# Side-chain variants of a minibinder against a Pseudomonas DUF1652 protein

The starting design is a 75-residue minibinder that lays two helices against its target, a DUF1652 domain-containing protein from Pseudomonas.

Target sequence: MFLSALELRNIIESSFLPKRCECSLSSELSMTVKVYSDGATDQLDLLKTGINAKRLNGCREINDLIAELRSDLQLHHTESEHRHVVGKVG

Starting binder sequence: SRERKLRIIRSLKMLIELLRRVAAERPEEKPFVLLFLALLHEIAQRVFGDETGDVGRLAAGLFRELSEAQREASQ

Folding the sequences together gives this model.
């Protein structure tokens, strides 16, 4: 059994709760996942584009994607909290 | 907010029912369904804390049910 686009988006968006998450699929099955910062801002904590949703044909593939995205979110969050590396060249 | 919290509860309950269907129709997916249920349990704790464990209890209950069924189906 494979999930509908609505079901797939619901799973992915729910996996980031309580953060707001917007998951969209193009007609070409290219997925974009946006995870927003806490609060009422439009700032993103994570933006992943170009995800090939054609390969998401089982729970394993979906779980692997979610784990990867959650790992990327944690890495981005850590770098944002201690932003000391960007902007200075030397 | 209270409205967002209620929408999340409904969404997570729908996901739990979806996962039950997937496990029933695709036995090979049961191990990964169990991983989803563990994730949903974690999410329920983060969103509701200790006050409202209804979604968490439903996820844990299905997890336990499928774990027992998986043992029987394997042997």
């Amino acid at each position: 059994m494979f999930l509908s686009a609505l079901e797939l988006r619901n799973i992915i968006e729910s996996s980031f709760l309580p953060k707001r998450c917007e998951c969209s699929l193009s007609s070409e099955l290219s997925m974009t996942v946006k995870v927003y910062s806490d609060g009422a801002t439009d700032q993103l904590d994570l933006l992943k584009t170009g995800i090939n949703a054609k390969r998401l044909n089982g729970c394993r593939e979906i779980n692997d994607l979610i784990a990867e995205l959650r790992s990327d979110l944690q890495l981005h969050h850590t770098e944002s909290e201690h932003r000391h590396v960007v902007g200075k060249v030397g | 907010s209270r409205e967002r919290k209620l929408r999340i509860i409904r969404s997570l309950k729908m996901l739990i029912e979806l996962l039950r269907r997937v496990a029933a129709e695709r036995p090979e997916e049961k191990p990964f369904v169990l991983l989803f249920l563990a994730l949903l349990h974690e999410i329920a704790q983060r969103v509701f804390g200790d006050e409202t464990g209804d979604v968490g209890r439903l996820a844990a209950g299905l997890f336990r049910e499928l774990s027992e069924a998986q043992r029987e189906a394997s042997q």

On the binder's first helix, R4 hydrogen bonds to the backbone of target P18, and I8 rests against target L17. Further along, binder L15 meets target N10 and I11, and binder L18 meets target L3 and E7.

On the second helix, E29 lies against target G58 and C59 and hydrogen bonds to the C59 backbone. Binder F32 covers target C59 and R60 and makes a backbone hydrogen bond to N63, while binder F36 sits among target I11, C59, I62, N63 and I66. Binder L39 contacts target S15 and R70, and binder E42 forms a salt bridge with the same arginine. Binder I43, R46 and V47 follow the target from S15 into the loop at L17 and P18, which leaves R46 near the like charge of target R70.

All structures and effects on binding described here are computed, not measured. Each round makes one mutation in the template, meaning the best design so far.

Round 1. F36I, in the binder's second helix, makes the modelled interface deteriorate sharply. The phenylalanine lies among target I11, C59, I62, N63 and I66, a largely hydrophobic patch, whereas the isoleucine variant cannot be placed on the target with confidence. Isoleucine is also hydrophobic, so the trouble may be its shape, which branches right next to the backbone. Without a reliable structure this remains a guess. The starting design stays as the template.

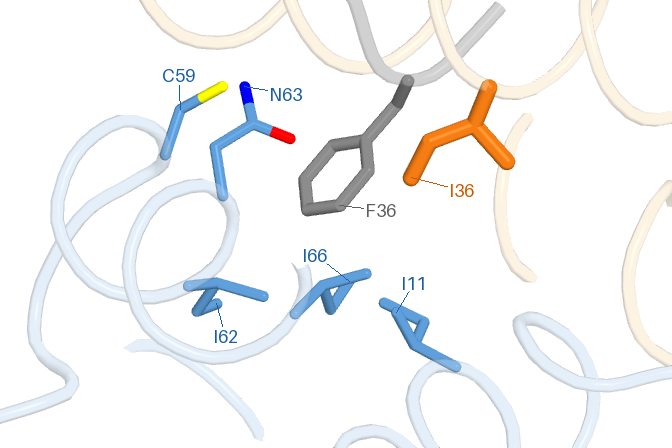
F36I beside target I11, C59, I62, N63 and I66, with the old side chain in gray, the new one in orange and target residues in blue. Here and below, any dashes link polar atoms that lie close in one sampled model; the text follows the consensus of the predictions, so the two can differ.

Round 2. With L35Q, also in the second helix, the modelled interface improves. Leucine and glutamine both only graze target N63, and elsewhere binder V47 loses its contact with target P18, so the contacts do not explain the gain. A polar amide may simply suit a peripheral position beside an asparagine better than a hydrocarbon does. Q35 is carried forward.

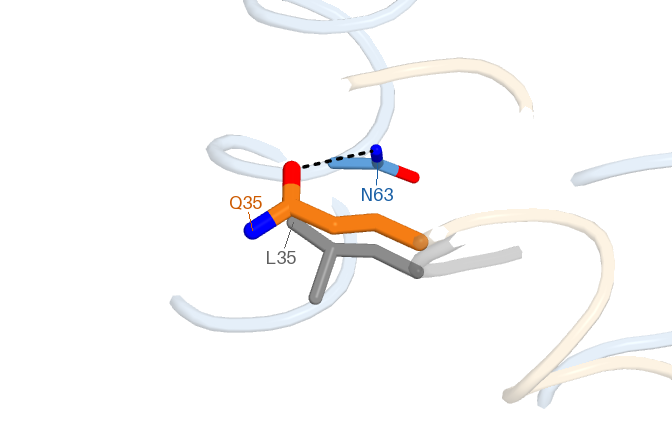
L35Q next to target N63.

Round 3. E29R causes a large deterioration in the modelled interface. In this template the glutamate, near the start of the second helix, lightly brushes target G58, C59 and R60. With arginine there is no dependable prediction of how the binder sits. The mutation puts a longer, positive side chain near target R60, so charge repulsion and crowding are both plausible causes. The template keeps E29.

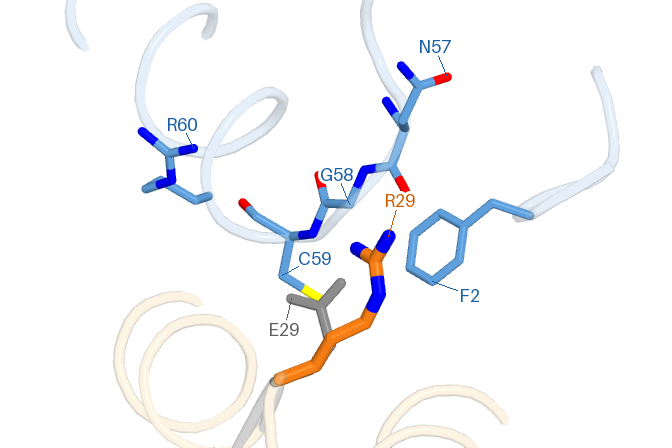
E29R laid onto the earlier design's pose, with target F2, N57, G58, C59 and R60.

Round 4. The modelled interface deteriorates when R4W is made in the first helix. The arginine here has only glancing contact with the target loop at L17, P18 and K19, while the tryptophan settles against P18. Aromatic rings often pair well with proline, but the closer contact brings no net benefit. This suggests that a flexible, positive side chain suits the position better than a bulky ring. R4 stays.

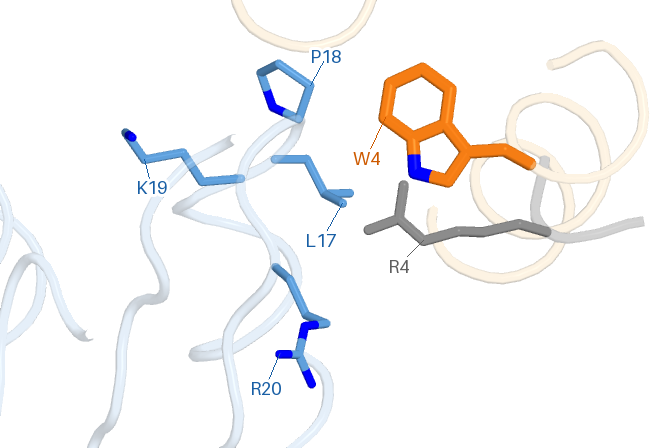
R4W beside target L17, P18, K19 and R20.

Round 5. L39Y leaves the modelled interface about the same. In this template the second-helix leucine leans on target I66. The tyrosine instead lies against target S15 and R70 and hydrogen bonds to the S15 backbone. Meanwhile binder F32 loses its backbone hydrogen bond to target N63, and binder I43 loses its contact with S15. The gains and losses appear to cancel, and the template retains L39.

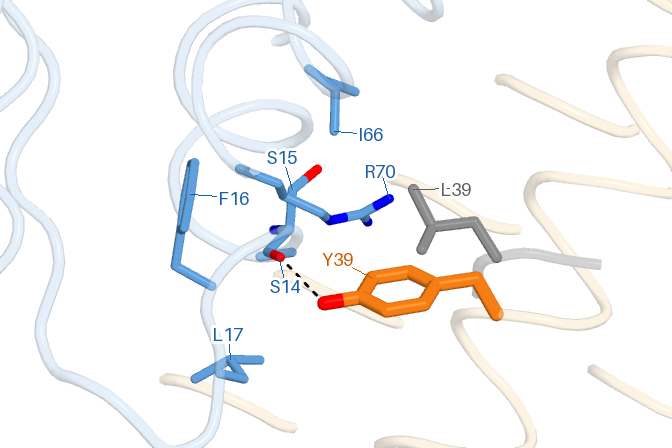
L39Y with target S14, S15, F16, L17, I66 and R70.

Round 6. After L12R, in the first helix, the modelled interface deteriorates. The leucine only just reaches target S14, and the arginine finds no consistent partner on the target. So small a change in contact does not account for the result. The leucine may help support the binder's own helices, or a charge may be unwelcome at this spot. The mutation is dropped.

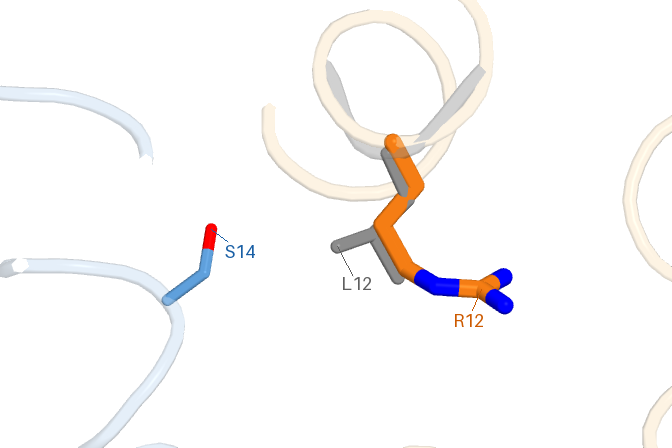
L12R near target S14.

Round 7. E29D improves the modelled interface. Where the glutamate skims target G58, C59 and R60, the aspartate sits firmly against C59. Further along the second helix, binder L39 regains contact with target S15, and binder V47 with target P18. Aspartate keeps the negative charge on a side chain one carbon shorter, which may let the helix seat better in this background. The template now carries D29 and Q35.

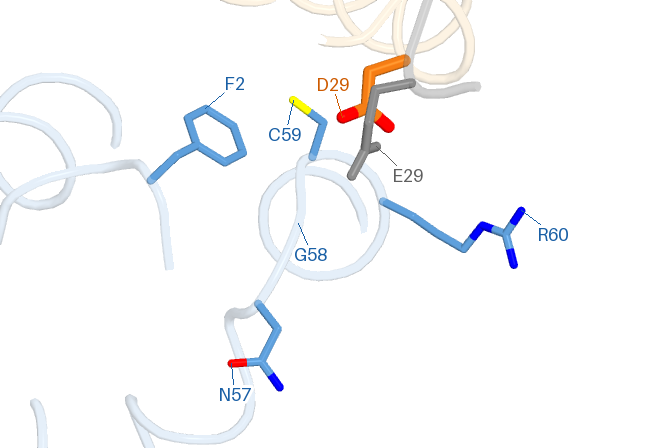
E29D with target F2, N57, G58, C59 and R60.

Round 8. The modelled interface is essentially unchanged by F36G. Glycine has no side chain, and it keeps none of the phenylalanine's packing against target I11, C59, I62, N63 and I66. The contacts do not explain why such a loss is tolerated. One reading is that the large ring costs about as much to accommodate as it contributes. Lost bulk alone is then an unlikely reason for the isoleucine result in round 1, although the template has changed since. F36 remains.

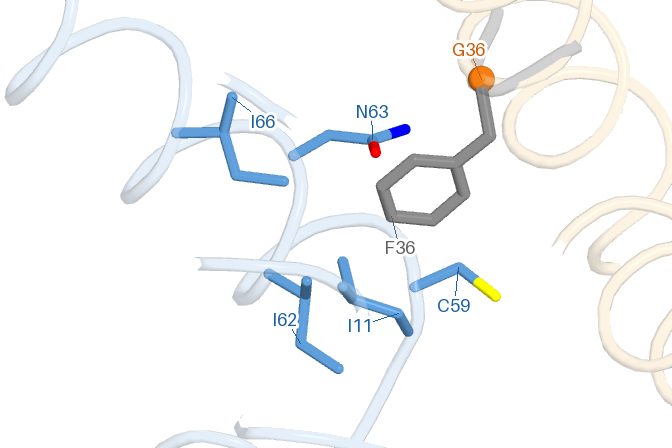
F36G facing target I11, C59, I62, N63 and I66.

Round 9. With R4K, the modelled interface holds steady. In the current template the arginine hydrogen bonds to the backbone of target P18, and the lysine does the same. Both side chains are long, positive and able to donate to a backbone carbonyl, which probably makes them interchangeable at this end of the first helix. The template keeps R4.

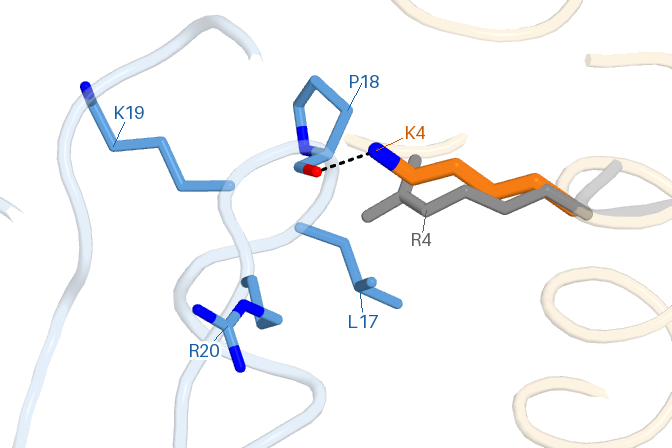
R4K alongside target L17, P18, K19 and R20.

Round 10. F36L brings an improvement in the modelled interface. The leucine keeps contact with target C59 and N63 but gives up the phenylalanine's reach to I11, I62 and I66. Taken with the glycine and isoleucine variants, this suggests that fit matters more here than filling the whole patch. Leucine favors helices and branches further from the backbone than isoleucine, so it may offer useful packing without the bulk of a ring. L36 joins D29 and Q35 in the template.

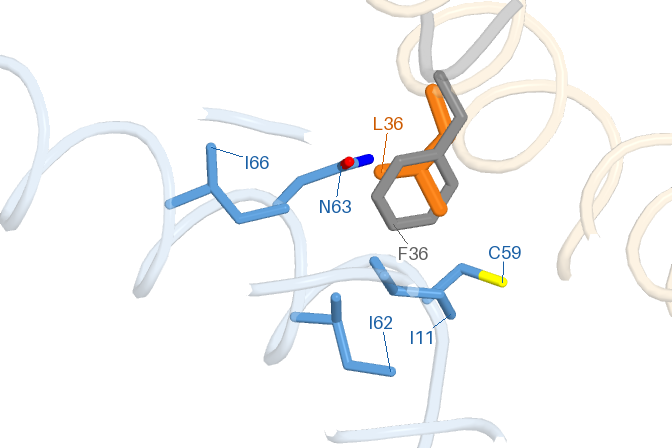
F36L among target I11, C59, I62, N63 and I66.

Round 11. Q35K makes no appreciable difference to the modelled interface. The glutamine in this template hydrogen bonds to target N63, while the lysine makes only faint contact with it. That hydrogen bond therefore seems dispensable. Together with round 2, the result points to a general preference for a polar side chain at this position of the second helix. Q35 is retained.

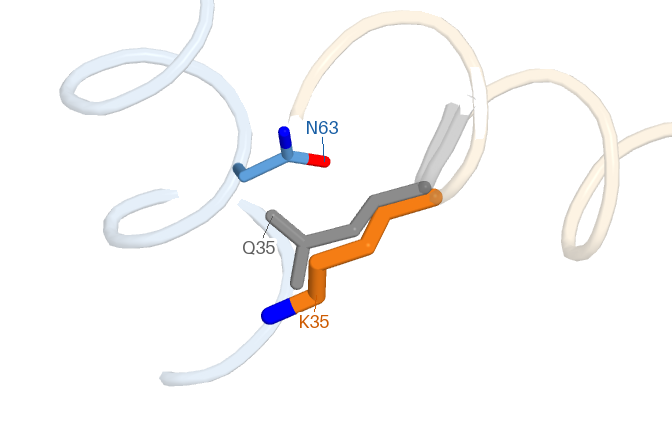
Q35K next to target N63.

Round 12. Under L39V the modelled interface deteriorates. The leucine rests on target S15, but the shorter valine scarcely reaches S15 or R70. Binder E42 gains a salt bridge with target R70, which is evidently not enough to compensate. Since tyrosine is tolerated here and valine does worse, the position probably needs enough length to span the gap, and valine's weaker preference for helices may add to the cost. L39 stays.

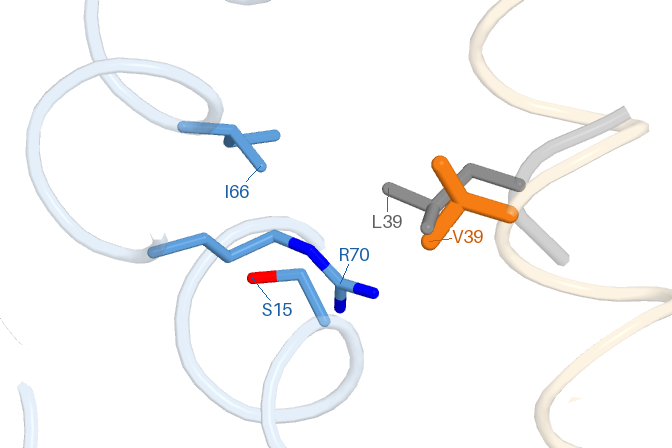
L39V with target S15, I66 and R70.

Round 13. R4E also makes the modelled interface deteriorate. The arginine's hydrogen bond to the backbone of target P18 disappears, and the glutamate forms no lasting contact in its place. A carboxylate cannot donate a hydrogen bond to a backbone carbonyl. The lysine, tryptophan and glutamate results are all consistent with a preference for a long, positive donor facing this loop. The template is unchanged.

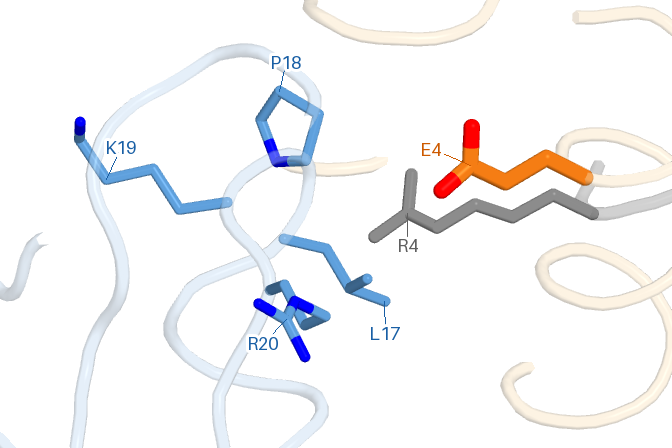
R4E near target L17, P18, K19 and R20.

Round 14. The modelled interface stays roughly level with I8V. Both side chains reach from the first helix to target L17, so the hydrophobic contact survives the loss of one carbon. Binder S11 also gains a hydrogen bond to target N10, with no clear net benefit. Either residue appears large enough to meet the loop, and I8 is kept.

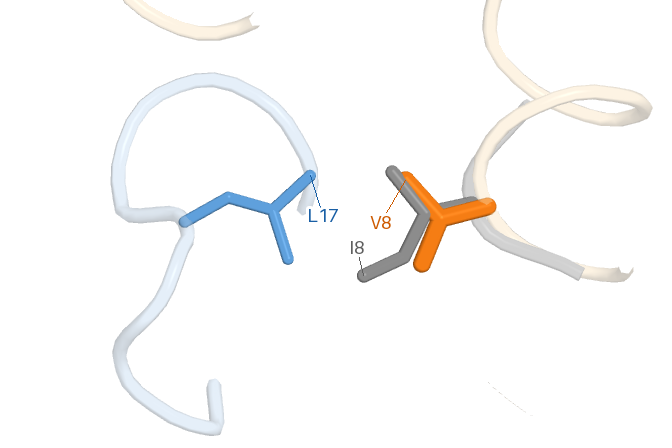
I8V against target L17.

Round 15. V47W, far along the second helix, makes the modelled interface deteriorate severely. Valine and tryptophan both lie against target P18, so the contacts offer no explanation for a drop this large. The much bigger indole ring may be hard to fit between the target loop and the binder's own helices. V47 remains in the template.

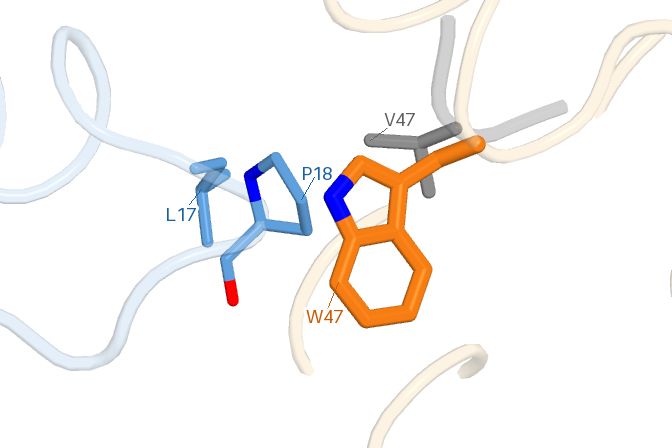
V47W beside target L17 and P18.

Round 16. With D29E, which reverses the mutation of round 7, the modelled interface improves. The aspartate rests on target C59, whereas the glutamate lies against G58 and hydrogen bonds to the C59 backbone. Binder Q35 trades its hydrogen bond to target N63 for a packing contact. The only background difference from round 7 is leucine in place of phenylalanine at binder position 36, which suggests that this residue influences which length of acid fits best. E29 is carried forward.

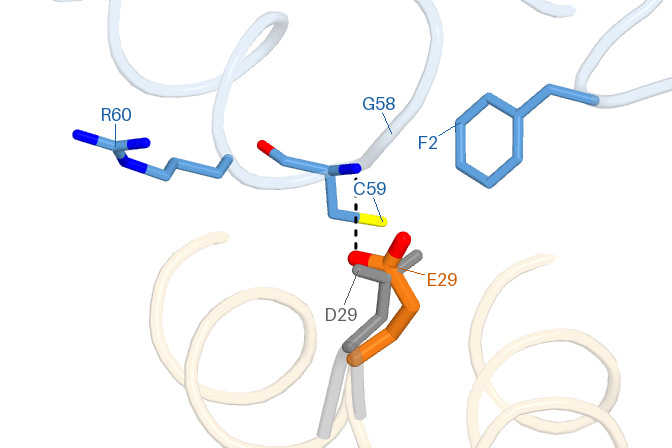
D29E with target F2, G58, C59 and R60.

The best design overall is the one from round 16. It differs from the start only by L35Q and F36L, yet its modelled interface is greatly improved and is predicted with confidence.

Final binder sequence: SRERKLRIIRSLKMLIELLRRVAAERPEEKPFVLQLLALLHEIAQRVFGDETGDVGRLAAGLFRELSEAQREASQ

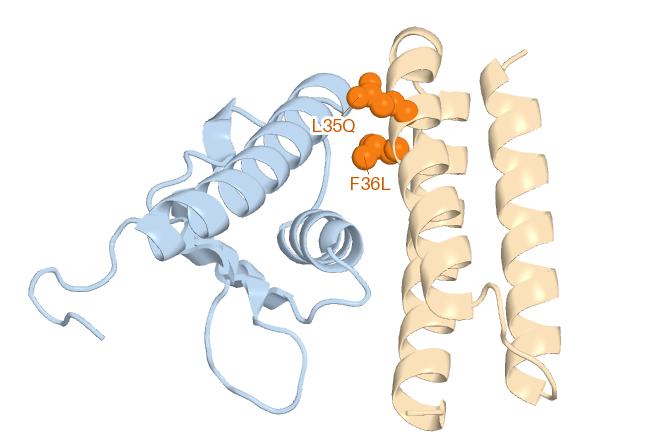
The whole final complex, with the target in pale blue, the binder in pale orange and the side chains changed by L35Q and F36L as orange spheres.

The predictions favor a binder that spreads hydrophobic side chains from two helices across the target's helices and adjoining loops. On the first helix, binder I8 meets target L17, with valine serving about as well, binder L15 covers target N10 and I11, and binder L18 covers target L3 and E7. Binder V22 and R26 rest on target F2. On the second helix, binder F32 lies on target C59 and R60, and binder I43 on target S15 and L17. Apart from position 8, these roles rest on the modelled structure alone.

In the middle of the site, the predictions favor leucine at binder position 36, against target C59 and N63, and a polar residue such as glutamine or lysine at position 35. Position 39 does best with the reach of leucine or tyrosine toward target S15. At one end, position 29 prefers an acid near target G58 and C59, with glutamate ahead when position 36 is leucine and aspartate ahead when it is phenylalanine. At the other end, target P18 is best met by arginine or lysine at binder position 4 and a compact valine at position 47.

The changes the predictions disfavor most are isoleucine at binder position 36, arginine at 29 and tryptophan at 47. Tryptophan or glutamate at 4, arginine at 12 and valine at 39 carry smaller but clear predicted costs.